The surface covered by this nanobody ran along one helix of the target, around the loop at its end and onto the following strand, with a second helix at the rim. The target was a flavodoxin-like domain-containing protein from the Asgard group. Every structure described here, and every rise, fall or lack of change in binding, was estimated by computation rather than measured.

Target sequence: MKVAVVYESTRGRTKAMAEAIYESVISTGAECVIFDAREFPGIDDICALALGSSTRMKRTLPMVKRLLSELPALNGLPAAAFGSYGWSGEAPDEIADRLKDLGASLIEGKPIKAKDYPSDSILDECRALGTKLASRCQ

Starting nanobody: EVQLVESGGGLVQPGGSLTLSCAASGFTEIIEYMAWYRQAPGKKRELVAGVTRSGYTQYMDSVKGRFTISRDNAKNSVYLQMNSLRAEDTAVYYCAAVVGRRSGIRYWGQGTLVTVSS

Predicted starting complex, target first:
Amino acid sequence: MKVAVVYESTRGRTKAMAEAIYESVISTGAECVIFDAREFPGIDDICALALGSSTRMKRTLPMVKRLLSELPALNGLPAAAFGSYGWSGEAPDEIADRLKDLGASLIEGKPIKAKDYPSDSILDECRALGTKLASRCQ
Amino acid sequence: EVQLVESGGGLVQPGGSLTLSCAASGFTEIIEYMAWYRQAPGKKRELVAGVTRSGYTQYMDSVKGRFTISRDNAKNSVYLQMNSLRAEDTAVYYCAAVVGRRSGIRYWGQGTLVTVSS
């Protein structure tokens, strides 16, 4: 079973966060896949999920919204939300709320958020999240 | 016909040094991560050091400051410089590679023996 990192990004900012999570997971020796939300095949072989979106117009981006509407009950699946924002960061909160409603076990108390491009400190938080997600697959 | 080929193992005195090399060939997808694992007799295989394509590194605690992992992306090669070797570093060392962001396939080499003994 694999950790999945899934994201939607417009300027590469949320993508940078997703890549930091992905690199951290594979560095632990755990299996990990990373997808743009448009191309994610589903959770059938997934033991933990990181789901991220940029915030645009106070909303989660469309492909992540669609993905959340199509996900089945998550039955305690370890999960976390993340994303970048320019003005306000509603998307990661929306994602976390929806994952919880679907029955996921949220790994972090609050989503990881980056104003504009993620700082080194935020990328370190993303790496710590990746390590924590990997531990739930072992 | 993908392959990971390790080299550089051998017998060395305590306090000595070795450089392990691993060359990857036959891969058509990007190698996202290369690592060295080791397995001593009667013990579980453990991660020693790893490096991502972007250069992010991780080491097990007992080798920090003594071992250095490096990667040449152009050659698809990974190296482990081992200094200040100790008897407990004796093991078969395996190269591993993670290939493909969407498939996440991990490949293993055949291993190279490192013996640290006086």

Residues are numbered sequentially along each chain, without an antibody numbering scheme. In the starting model, CDR1 and CDR2 lay against the target helix from Tyr22 to Ser27. CDR3 followed the target's strand and loop, with binder Arg101 forming a backbone-to-backbone hydrogen bond with target Ile34 and a salt bridge with target Glu19.

The first round changed Glu32 to Leu in the binder's CDR1, and computed binding went down sharply. The glutamate had rested against target Tyr22, whereas the leucine variant could not be placed reliably on the target. Leucine can suit an aromatic neighbour, so the loss suggested that glutamate's charge or shape mattered here.

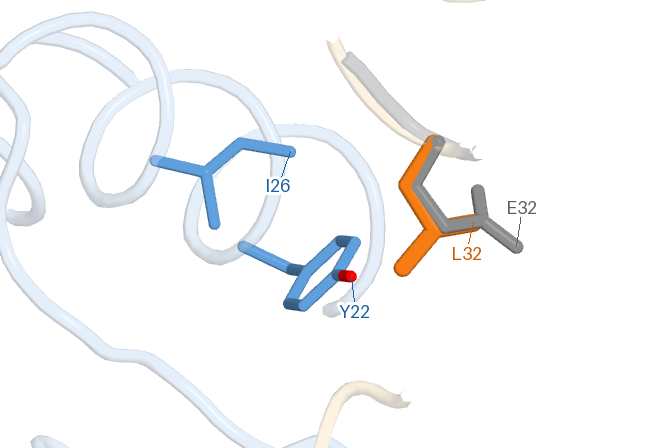
Glu32 to Leu is overlaid on the earlier pose, with the old side chain in gray, the new one in orange and target Tyr22 and Ile26 in blue. Only one of the repeated predictions is pictured each time, with dashes for its possible hydrogen bonds; the text counts only contacts that most of the models share.

Mutating Gly100 to Met in CDR3 also sent computed binding far down. The glycine had only grazed target Tyr22, and with methionine the binder's position became uncertain. The loop may have needed the space, or the backbone angles, that a residue without a side chain allows.

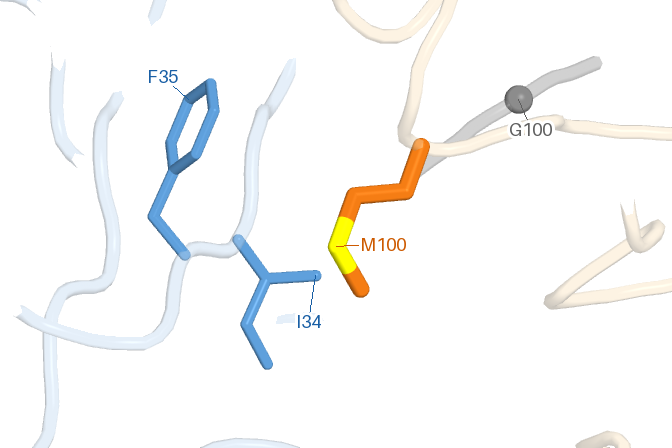
Gly100 to Met is shown with target Ile34 and Phe35.

With Thr52 to Ala in CDR2, computed binding stayed about level. Both residues touched target Glu23. Elsewhere, binder Val98 met target Ile26 and binder Arg106 hydrogen-bonded to that residue's backbone. At target Ser27, binder Gln58 exchanged packing for a hydrogen bond, Tyr33 lost its hydrogen bond and Tyr56 lost contact. These shifts may have cancelled out, and the starting nanobody remained the best design so far.

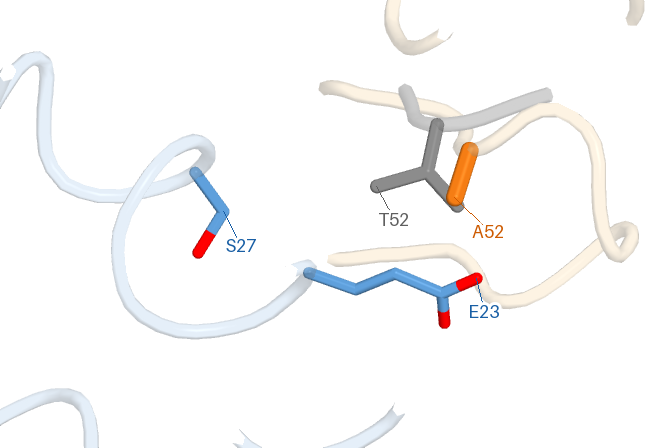
Thr52 to Ala is shown beside target Glu23 and Ser27.

Computed binding dropped steeply when the next round changed Gly104 to Val in CDR3. The glycine had skimmed target Glu31, Cys32 and Val33, but the variant gave no dependable model of the complex. Valine branches right next to the backbone, a shape that may have fitted poorly so near the target strand.

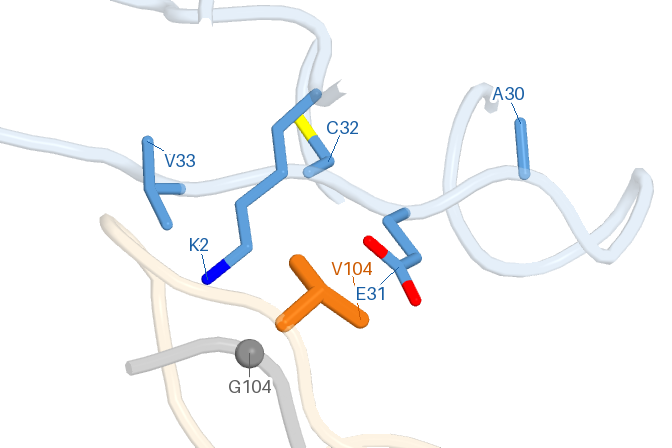
Gly104 to Val is overlaid on the earlier pose near target Lys2 and the stretch from Ala30 to Val33.

Arg106 to Ser, further along CDR3, brought a large fall in computed binding. The arginine had lain against target Gly29 and hydrogen-bonded to the backbone of Gly29 and Ala30. With serine, no clear binding arrangement emerged. Arginine's long side chain can donate hydrogen bonds to exposed carbonyls in a loop, and serine was probably too short to do the same.

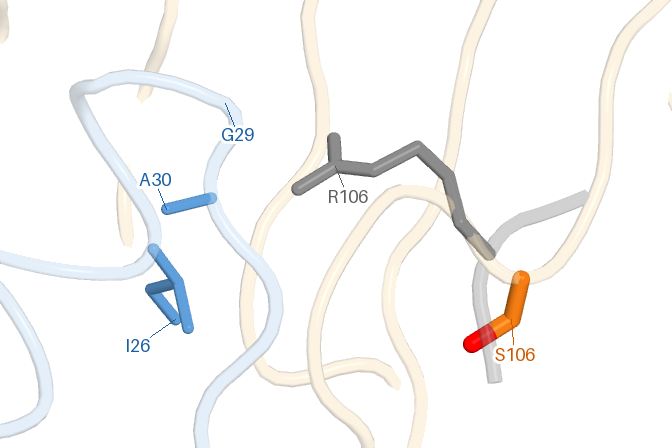
Arg106 to Ser is overlaid on the earlier pose with target Ile26, Gly29 and Ala30.

Changing Thr52 to Asn in CDR2 drove computed binding far down. Threonine had sat against target Glu23, while the asparagine variant had no trustworthy placement. Since alanine had been tolerated, losing threonine was unlikely to be the cause. More plausibly, the longer, polar amide was hard to accommodate against the helix.

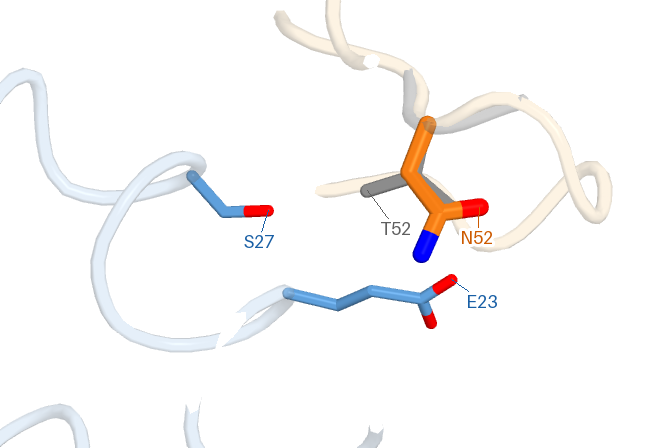
Thr52 to Asn is overlaid on the earlier pose beside target Glu23 and Ser27.

After the mutation of Arg102 to Phe in CDR3, computed binding was much lower. The arginine had contacted target Phe35 and formed a salt bridge with target Glu39. Phenylalanine could in principle have paired with the target's ring, but the model supported no definite complex. A bulky nonpolar group appeared to suit this position poorly.

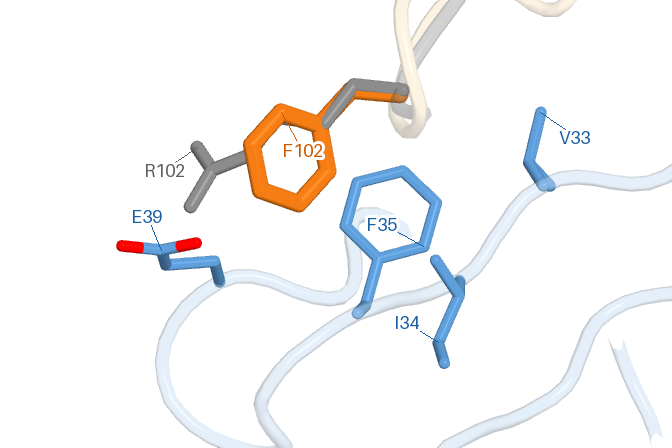
Arg102 to Phe is shown with target Val33, Ile34, Phe35 and Glu39.

Tyr56 to Gln in CDR2 lowered computed binding, though less severely than the earlier losses. The tyrosine had spanned target Ser27 on the main helix and Arg127 on the second one, and without it the binder's placement was doubtful. A flexible glutamine probably could not replace the broad face of the ring. The starting nanobody was still the best design so far.

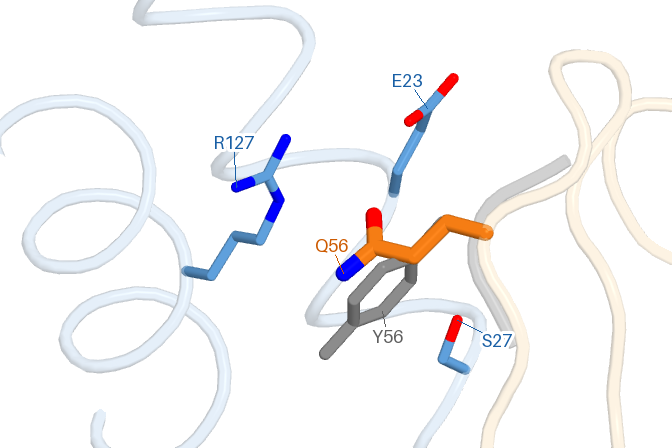
Tyr56 to Gln is overlaid on the earlier pose among target Glu23, Ser27 and Arg127.

The next round changed Arg102 to Thr in CDR3, and computed binding went up. Threonine kept the contact with target Phe35 and gave up the salt bridge to Glu39, which was evidently dispensable. Binder Thr52 gained a hydrogen bond to target Glu23, and binder Arg106 gained one to the backbone of target Ile26. Against that, binder Tyr56 left target Ser27, and binder Arg101 came near the like charge of target Lys15. A compact polar residue may have let the loop sit more comfortably. Thr102 was carried forward.

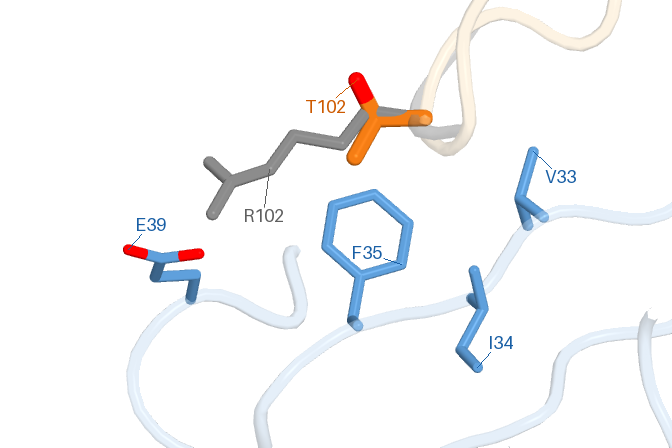
Arg102 to Thr is shown with target Val33, Ile34, Phe35 and Glu39.

From that design, Thr102 to Met took computed binding down a long way. Where threonine had touched target Phe35, methionine left the complex unresolved. Together with the phenylalanine result, this suggested that large hydrophobic side chains were unwelcome here. Length alone could not explain it, because arginine had been accommodated.

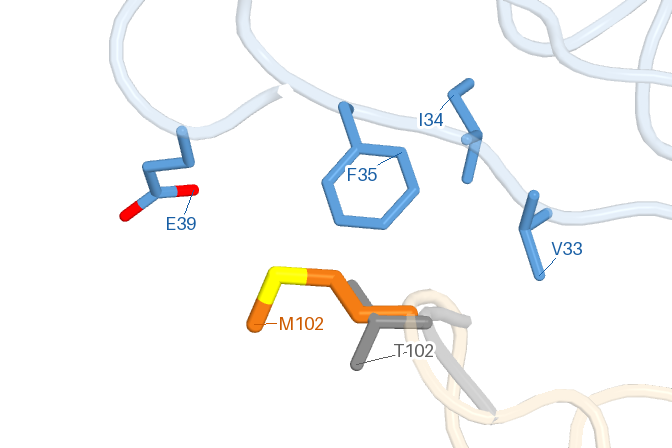
Thr102 to Met is shown near target Val33, Ile34, Phe35 and Glu39.

Computed binding also fell heavily with Ser103 to Gly in CDR3. In the best design so far, the serine made only glancing contact with target Lys2 and Val33, yet the glycine variant could not be positioned with any certainty. Those contacts did not explain the loss. A glycine next to binder Gly104 may have made the loop too flexible.

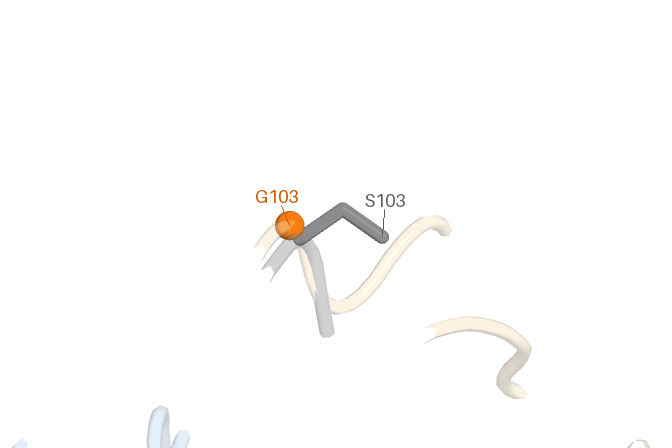
Ser103 to Gly is shown with no target residue close enough to be drawn.

Glu32 to Leu was tried again, now alongside Thr102, and computed binding once more went far down. Glutamate had still been leaning on target Tyr22, and leucine again yielded no reliable complex. The repeat strengthened the inference that this CDR1 position supplied more than nonpolar surface.

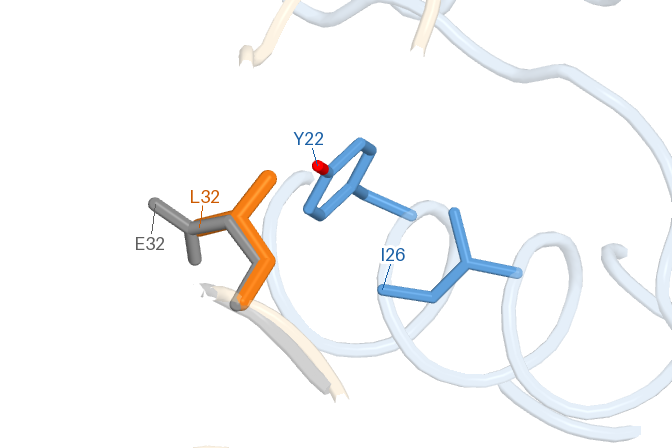
Glu32 to Leu is overlaid on the earlier pose next to target Tyr22 and Ile26.

At the neighbouring CDR1 position, Tyr33 to Leu raised computed binding. Tyrosine had touched target Ile26 and Ser27, whereas leucine touched only Ile26, a natural aliphatic partner. Binder Leu47, in the framework, now reached target Thr28, and binder Tyr56 returned to Ser27. Binder Arg101 was no longer close to target Lys15, although Arg106 lost its hydrogen bond to target Ile26 and its packing against Gly29. Removing the ring may have let the nanobody settle better on the helix. Leu33 joined Thr102 in the best design so far.

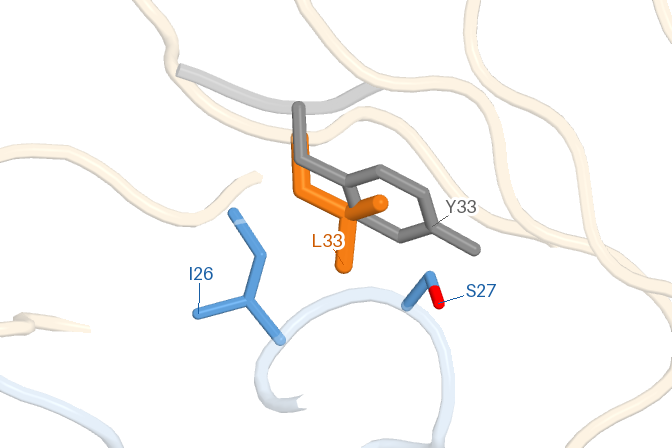
Tyr33 to Leu is shown against target Ile26 and Ser27.

Shortening that side chain, Leu33 to Val, made computed binding go down sharply. Valine still touched target Ile26, and the differences lay elsewhere. Binder Glu32 lost target Tyr22, binder Arg101 shifted its packing from target Glu19 to Tyr22, and the backbone of binder Ser103 lost a hydrogen bond to target Lys2. The shorter residue may have altered how the loops were seated. Leucine was kept.

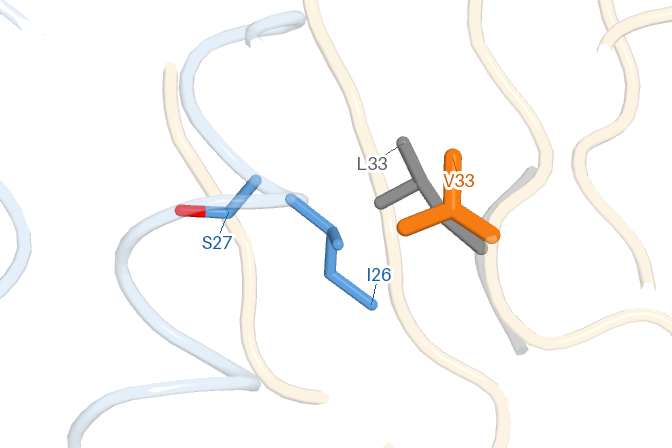
Leu33 to Val is shown against target Ile26 and Ser27.

Computed binding went up with Gly104 to Pro in CDR3. Glycine had merely brushed target Cys32 and Val33, while proline sat against Val33. Binder Arg101 gained contact with target Tyr22, and the hydrogen bond from binder Ser103 to target Lys2 was lost. Proline probably added nonpolar contact while restraining the loop. Valine had done badly here, albeit in the starting nanobody, so ring geometry seemed a better explanation than hydrophobicity alone. Pro104 was carried forward with Leu33 and Thr102.

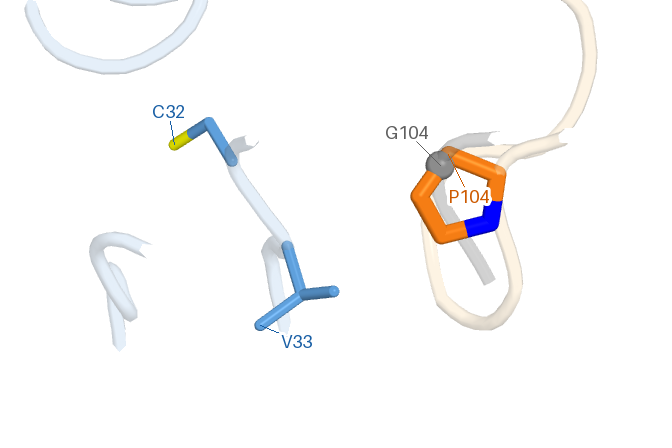
Gly104 to Pro is shown beside target Cys32 and Val33.

Thr52 to Val in CDR2 left computed binding essentially unchanged. Valine has nearly the shape of threonine, with a methyl in place of the hydroxyl, and it made the same contacts with target Glu23 and Ile26. As with alanine, the result implied that the hydroxyl contributed little. The best design so far retained threonine.

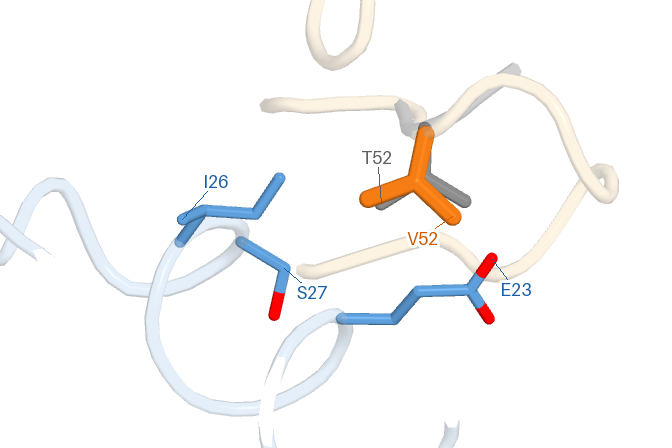
Thr52 to Val is shown with target Glu23, Ile26 and Ser27.

When a round changed Gly100 to Tyr in CDR3, computed binding plunged. Glycine's faint contact with target Tyr22 gave way to a model with no settled binding position. Methionine had behaved similarly, which suggested that this point in the loop could not take a large side chain. Small replacements were not tested.

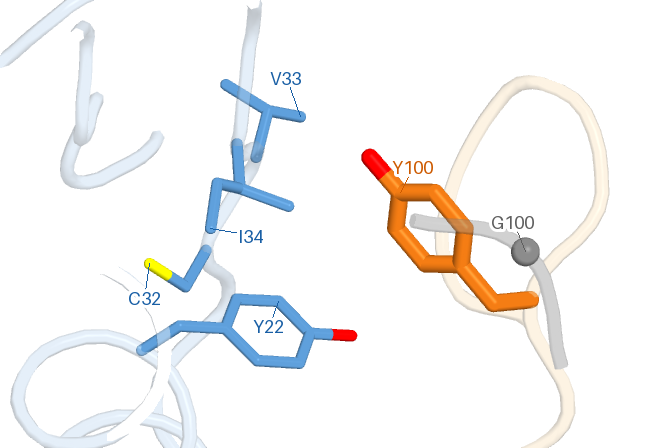
Gly100 to Tyr is shown among target Tyr22, Cys32, Val33 and Ile34.

Leu33 to Val was repeated in the design containing Pro104, and computed binding held about steady. Valine kept the contact with target Ile26, binder Gln58 gained one with target Thr28, and none was lost. Only Pro104 distinguished this background from the earlier attempt, so a stiffer CDR3 may have made the interface more forgiving of a change in CDR1. Leucine stayed in place.

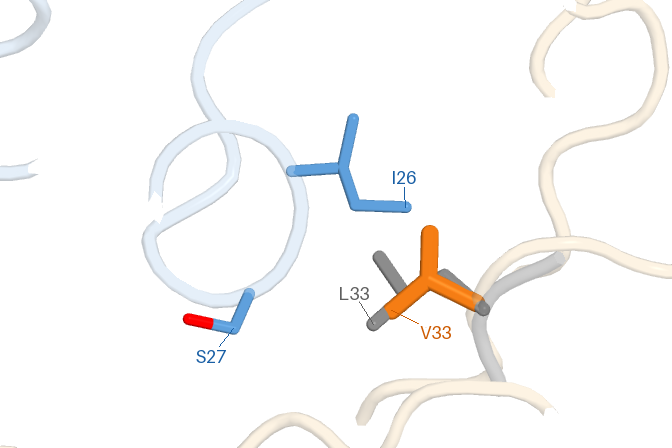
Leu33 to Val is shown in the Pro104 design with target Ile26 and Ser27.

The best design overall combined Tyr33 to Leu, Arg102 to Thr and Gly104 to Pro. Its computed binding was far above that of the starting nanobody, and its interface was predicted with confidence.

Final nanobody: EVQLVESGGGLVQPGGSLTLSCAASGFTEIIELMAWYRQAPGKKRELVAGVTRSGYTQYMDSVKGRFTISRDNAKNSVYLQMNSLRAEDTAVYYCAAVVGRTSPIRYWGQGTLVTVSS

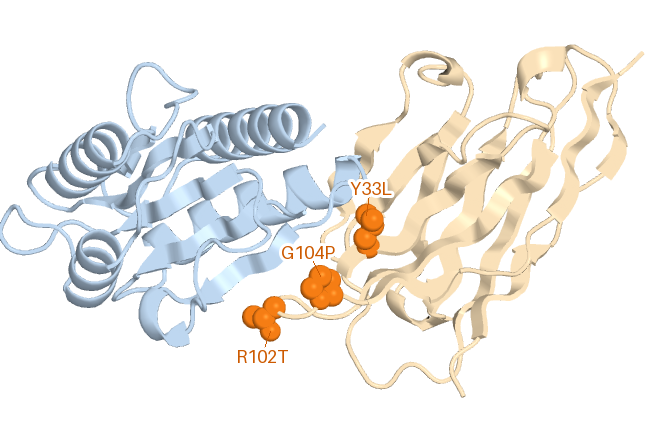
The whole final complex is shown with the target in pale blue, the binder in pale orange and the side chains that differ from the start as orange spheres.

Along the target's helices, the predictions favored an aliphatic residue at binder position 33 against target Ile26, with leucine more dependable than valine. They also favored binder Glu32 against target Tyr22, the ring of binder Tyr56 across target Glu23, Ser24, Ser27 and Arg127, and a compact residue at binder position 52, where threonine, alanine and valine all served. Binder Ser54 hydrogen-bonded to target Glu23, and binder Gln58 and Leu47 touched target Ser27 and Thr28, respectively, but these positions were never varied.

Along the target's strand and loop, the predictions favored a CDR3 with glycine at 100, a small polar threonine at 102 against target Phe35, serine at 103, proline at 104 against target Val33, and a long hydrogen-bond donor, Arg106, reaching the backbone of target Gly29. Binder Arg101, also never varied, linked helix and strand through its salt bridge to target Glu19 and its backbone pairing with Ile34. The binder substitutions that the predictions argued against were leucine at 32, asparagine at 52, glutamine at 56, large side chains at 100, large hydrophobic ones at 102, glycine at 103, valine at 104 and serine at 106. Positions that hardly touched the target were among the most sensitive, so the predictions appeared to reward the shape of CDR3 as well as its direct contacts.